Scientist: The target is a bacterial nitroreductase domain-containing protein: MSQSIFQNRHSKRKFHADKPVNRETLESIFKDAINAPSWGNTQPWEVYVATGEKLEELRSAYIKAFEDGEPFQSDIPMPKEWPERFQQRMNKASEARFSQLGIAREDQVAKAERMKANFHFFDAPVVAFLTIDASLTEWSMHDLGIFSGFLMLSIEAHGLGSLPAYTSISYPKFQREILGIPDDKKIVAGIIFGYPVLEDKDSQVVMPRVALEEVIHFKGN

The starting minibinder is: MDLRFIANFLLIYYKQFGPDPEIEKLLESMKKDFNDDSSPAILSLASKFDDDAFDRFDAMFSQD

Co-folded model of the target and the binder:
């Protein structure tokens, strides 16, 4: 039974834009997520949940920044290089997504058109911004990753859908200005979520996973 | 179809990863002159990009 929720959790990229998530549901989702373990039970996550007017302000700022050609200014820079086997996995992920969407590999115009949705947060009614104190190290980042997993599973368990999106944290000055996120916080991740349009192909894309043996190395008899 | 979004996407890519400032300058010039007119030059330039590099960049915008 636990594996069914793990199998059903895949990124959803189409949401009912006019269906907000009520406060009771949001609180229930985050009550699950705060059960994530952490080093020394330090619970290093500080989460800023954008909805309503604040989210619309943020959406407008992101769209304008992208239209103005502003470079990404993320607190954690996007990696520039990957070893070849990871580059190949990234290529296969994009190929699988656009193939399932019916978009030809060479149709960069159609691909770019779909990428616009990143900058308006896929019209989702909620974005949760996961932050930690900038002074904390990679072990607290690891803890935040566990929290993110608990959050996405809880969203799925409540009948909602989500995706983590790097582009949602690409202009962090706006989160600081609009949401009041302090300068001493590192904005690490944005979890975009809402009620998914399950019949839309953008909510049906499922990514390939490498064979278990490629990444799990049993060392016993 | 909004070719300005395509030009801005390519510009962000080249500012982030591209060692070719001549392409950056070209993209900035085309973006400044680009209003409502579809530009075959932008489509031609986009078609010359390495498809694998484009796909890897696309894959980094959001996670699965």

Structures and binding effects here are model predictions, so experiments might disagree.

Is the binder's K31L+F61L+Q63G variant worth synthesizing for tighter binding?

Colleague: Likely yes; predicted binding improves greatly, making it the running best. L61, ending helix 4, keeps backbone hydrogen bonds to target Y166 and T167 and still nestles against F72 and M115. G63 keeps the tail's backbone bonds, while L31 gives up target D68. Smaller side chains may seat the tail better, but no replacement is isolated.

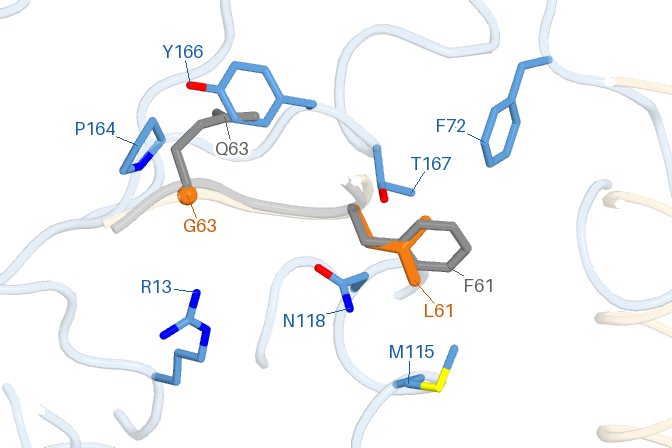
F61L and Q63G (old side chains gray, new orange) beside target F72, M115, P164 and Y166 (blue). Throughout, dashed lines are the polar contacts of just the one model drawn; only those that persist from model to model count as bonds in the text.

Scientist: Would F5Y+D52Y+R56W strengthen the grip?

Colleague: No, the predicted grip weakens sharply. In helix 1, Y5 loses target A112 and E113. In helix 4, the new aromatics forfeit a salt bridge to target R105 and hydrogen bonds to N91.

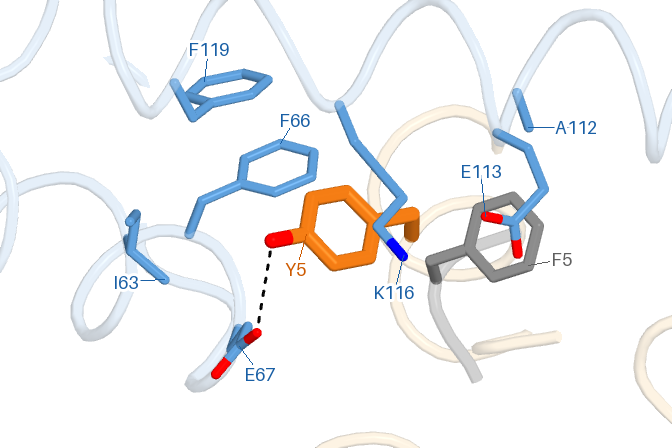
F5Y near target F66, A112, E113 and K116.

Scientist: Does L3I+D55L+D64L hold on as well as the running best?

Colleague: No, it is predicted to hold less well. I3 only grazes target V109. The leucines cannot replace the aspartates' salt bridges to target R105, K111 and R9, suggesting that charge matters there.

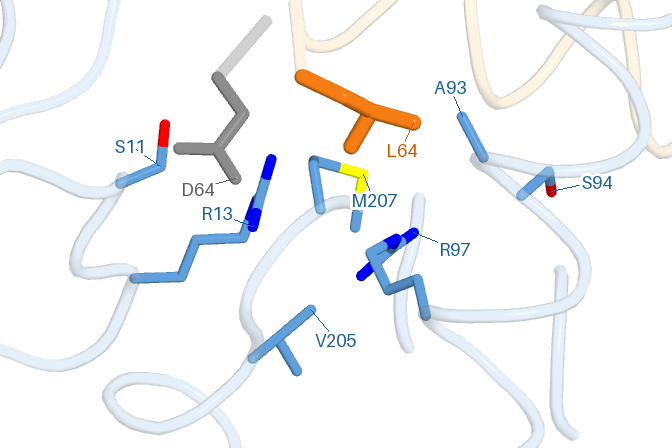
D64L near target S11, R13, A93 and M207.

Scientist: Is N8S+A46L+D51I worth making?

Colleague: Probably; predicted binding improves, and it becomes the running best. The small S8 hydrogen-bonds to the target backbone at F66 and E67. L46, in helix 3, rests against target Q108, and I51 against R105 and E106. Any of these closer fits could contribute.

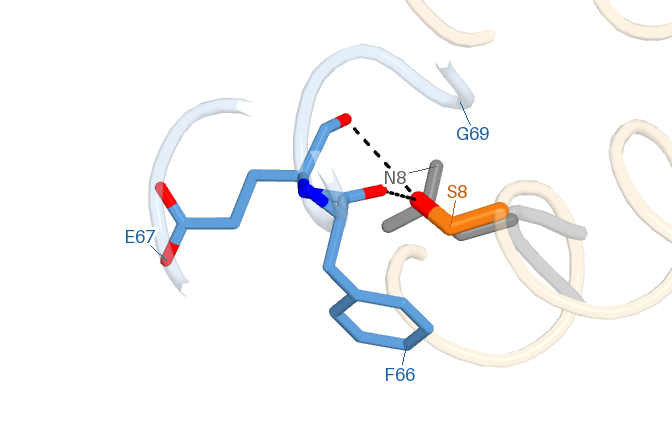
N8S beside target F66, E67 and G69.

Scientist: Would S8E+F49S+D52T tighten binding?

Colleague: No, modelled binding is much weaker. E8 loses serine's hydrogen bonds and brings negative charge near target E67. Neutral T52 cannot form the bridge to target R105, and loop position 49 loses only a marginal contact.

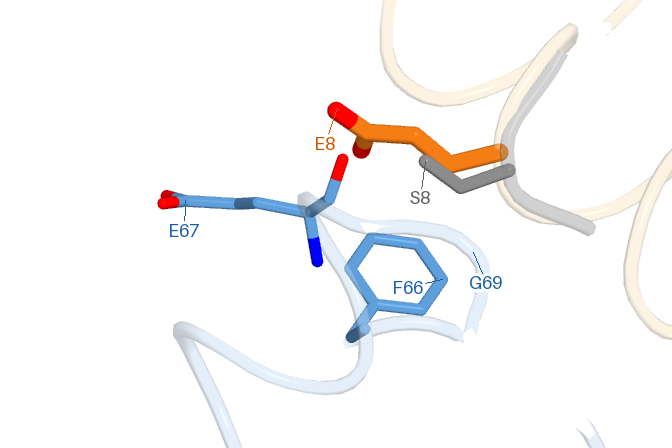
S8E beside target F66, E67 and G69.

Scientist: Does F5M+D52E+F54Y hold on as well?

Colleague: No, far less well in the prediction. M5 loses target A112 and E113, though Y54 hydrogen-bonds to A112's backbone. E52 keeps the bridge to target R105 but drops the bond to N91, so preserving charge may not suffice.

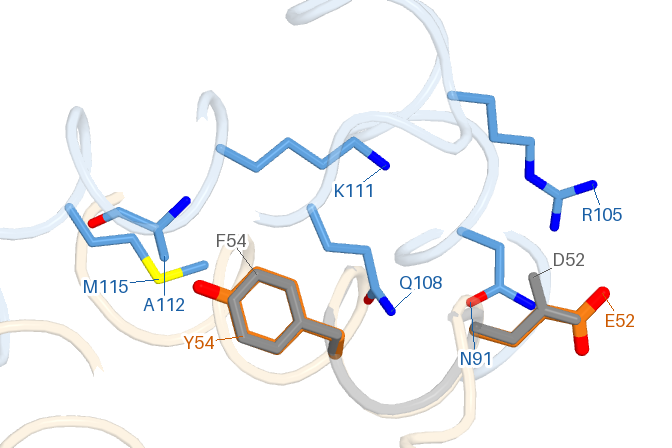
F54Y and D52E near target N91, R105, K111 and A112.

Scientist: Is L11A+F17K+D52M worth synthesizing?

Colleague: No, it is expected to bind much worse. A11 scarcely reaches target G69, and K17 trades packing on target K80 for a bond to its backbone. M52 loses both of aspartate's polar links.

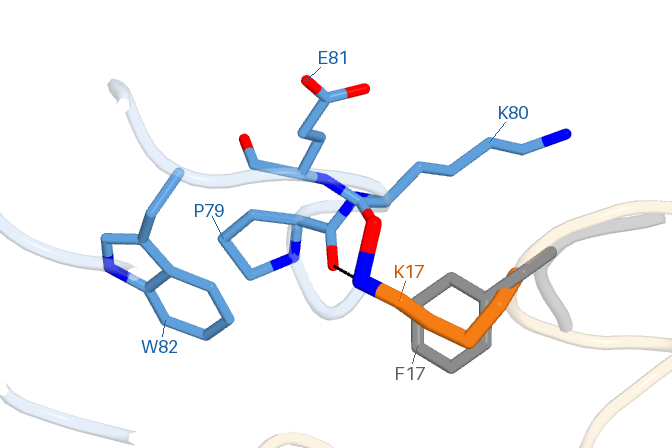
F17K beside target P79, K80 and E81.

Scientist: Would I12V+L46F+D64A improve the grip?

Colleague: No, the computed grip weakens. F46 gains target V109, but the shorter V12 no longer reaches F119. A64 gives up the tail's links to target R9 and S11.

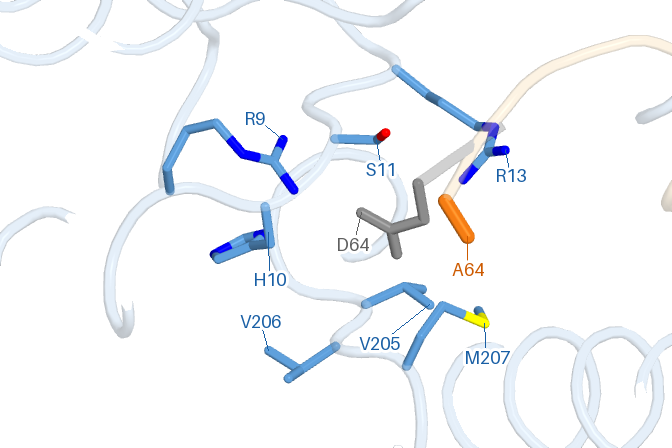
D64A near target R9, S11 and M207.

Scientist: Does S8L+I12R+G63K keep its hold?

Colleague: Not fully; predicted binding drops. L8 lacks serine's hydroxyl, and K63 loses a backbone bond to target R13. R12 gains hydrogen bonds to target G69, E70 and Y171 but leaves F119, perhaps a poor trade in an aromatic patch.

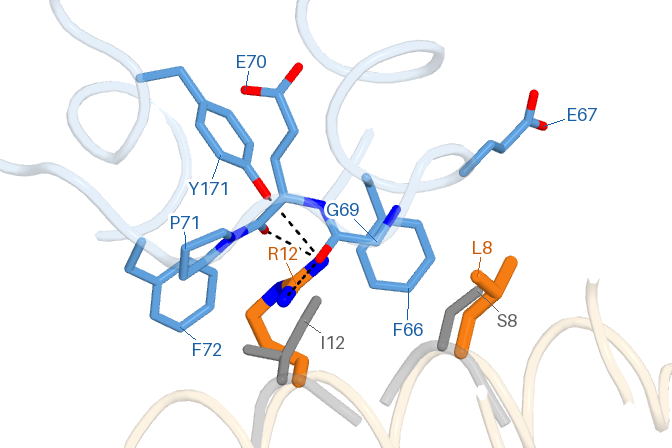
I12R and S8L near target F66, G69, E70 and Y171.

Scientist: Is F5M+D58S+L61F worth making?

Colleague: No, it is predicted to bind worse. S58 loses the salt bridge to target R97 and the bond to S94, while M5 again misses A112. Restoring F61 adds packing against target F119, without rescuing the combination.

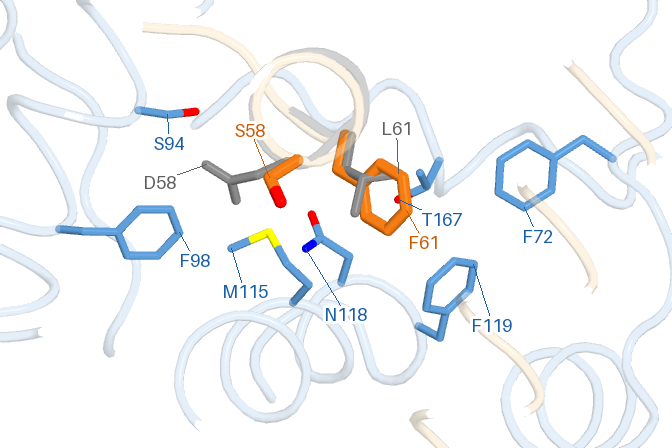
L61F and D58S near target F72, S94, F98 and F119.

Scientist: Would F9I+F17H+F54Y strengthen binding?

Colleague: No, predicted binding stays roughly level, so the running best stands. I9 keeps target F66, A112 and M115 but loses K116 and F119. H17 only brushes target K80, and Y54 bonds to Q108's backbone. The changes may be mild or may cancel.

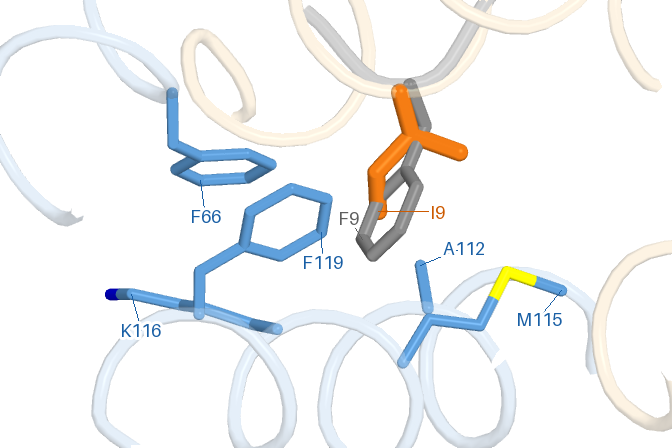
F9I among target F66, A112, M115, K116 and F119.

Scientist: Does Q16W+D55Y+L61S hold on as well?

Colleague: No, its modelled hold is far weaker. W16 gains target M78, but Y55 loses the bridge to K111. S61 keeps the backbone pairing yet abandons target F72 and M115, probably leaving a hydrophobic pocket underfilled.

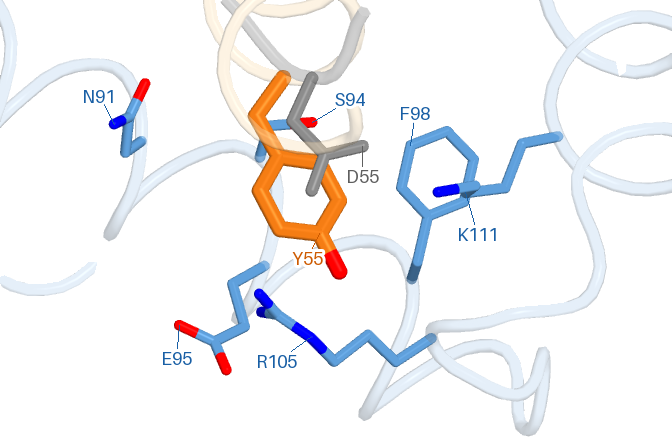
D55Y near target N91, S94, F98 and K111.

Scientist: Is L11F+R56Q+F57Y worth synthesizing?

Colleague: No, expected binding is worse. F11 and Q56 keep their predecessors' contacts, while Y57 slips from target F72 and helix 1 shifts some packing. These modest differences don't clearly explain the drop.

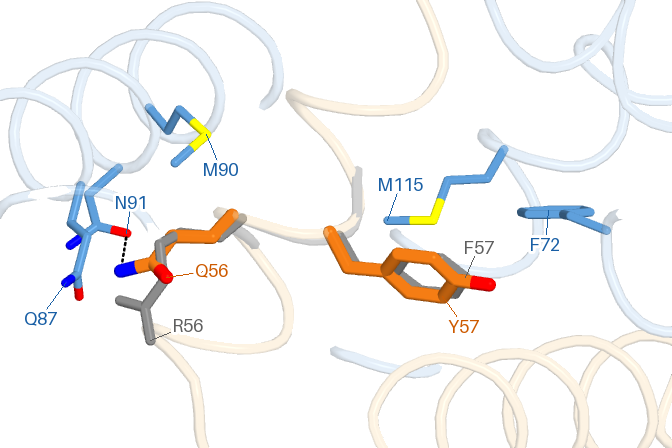
R56Q and F57Y near target F72, Q87, M90 and N91.

Scientist: Would F9L+I12N+L43T grip harder?

Colleague: No, the predicted grip loosens. L9 and N12 both lose target F119, and T43 loses a faint contact with V109. N12 bonds to the backbone of target F72, but its amide may suit these aromatic surroundings poorly.

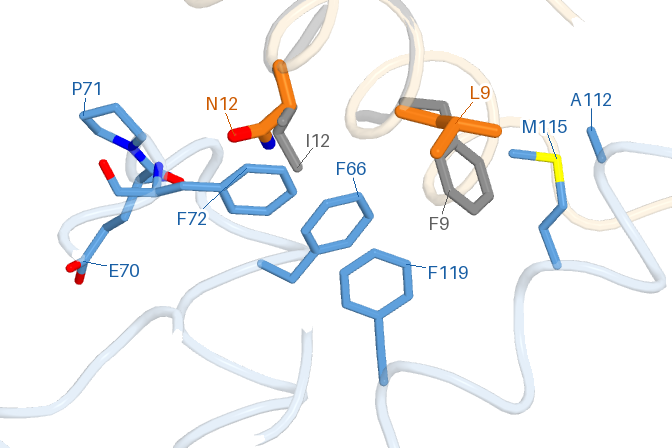
I12N and F9L near target F66, F72, M115 and F119.

Scientist: Does I12R+I51T+A59N hold on as well?

Colleague: No, it is computed to hold far less well. R12 again swaps target F119 for hydrogen bonds. T51 and N59 bond to target Q108 and R97 but stop packing against E106 and M90. The new bonds may not repay the cost of shedding water.

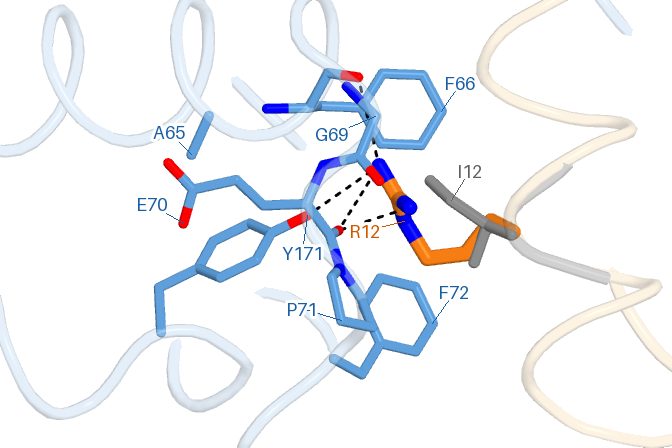
I12R near target F66, G69, E70 and Y171.

Scientist: Is F17L+I51L+G63L worth making?

Colleague: Probably not; predicted binding looks unchanged, and the running best stays. L17 and L51 keep their packing and add a little. L63 still pairs with the backbone of target P164, so glycine seems dispensable.

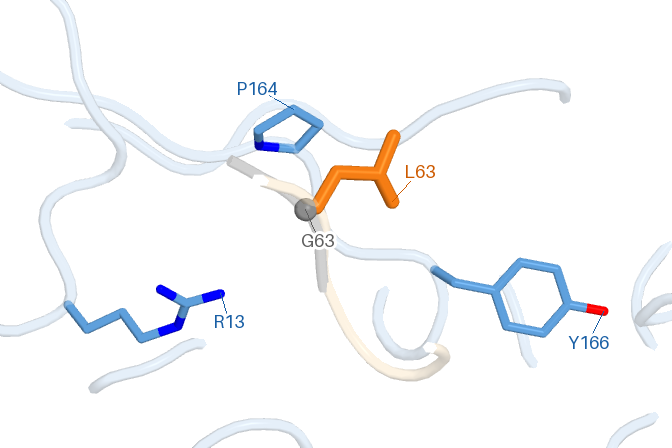
G63L beside target R13, P164 and Y166.

Scientist: Would F9L+L46I+D64W strengthen the grip?

Colleague: No, modelled binding weakens. I46 gains target V109, but L9 loses K116 and F119. W64 moves onto target P164, A165 and Y166, surrendering aspartate's polar network.

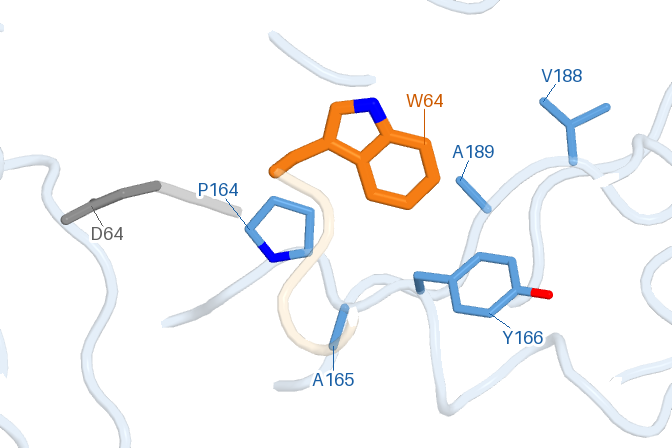
D64W near target P164, A165 and Y166, with the old binder overlaid on the new pose.

Scientist: Which design is best overall?

Colleague: The one carrying K31L+F61L+Q63G and N8S+A46L+D51I. It is predicted to bind far better than the start, with a confidently modelled interface.

Its sequence is: MDLRFIASFLLIYYKQFGPDPEIEKLLESMLKDFNDDSSPAILSLLSKFDIDAFDRFDAMLSGD

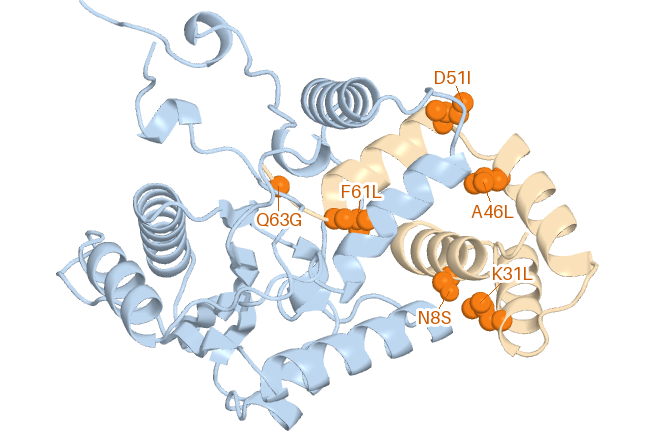
The final complex, target pale blue and binder pale orange, with changed side chains as orange spheres.

Scientist: What does this target want from a binder?

Colleague: Replacements came in groups, so preferences at single positions are inferences. The predictions favor hydrophobic binder residues F5, F9, I12 and L61 against the patch around target F66, F72, M115 and F119. They also favor a small hydrogen-bond donor at binder position 8 and aliphatic side chains at 46 and 51.

Binder aspartates 52, 55, 58 and 64 pair with target R105, K111, R97 and R9, respectively. Every variant replacing one has weaker predicted binding, even with glutamate at 52. Keep the backbone bonds from binder positions 61 and 63 to target P164, Y166 and T167 as well.

Binder positions 17, 54 and 63 appear more tolerant, as does 9 with isoleucine. The predictions argue against removing those aspartates, replacing F5 or S8, or putting polar side chains at 12 or 61, even when they add hydrogen bonds.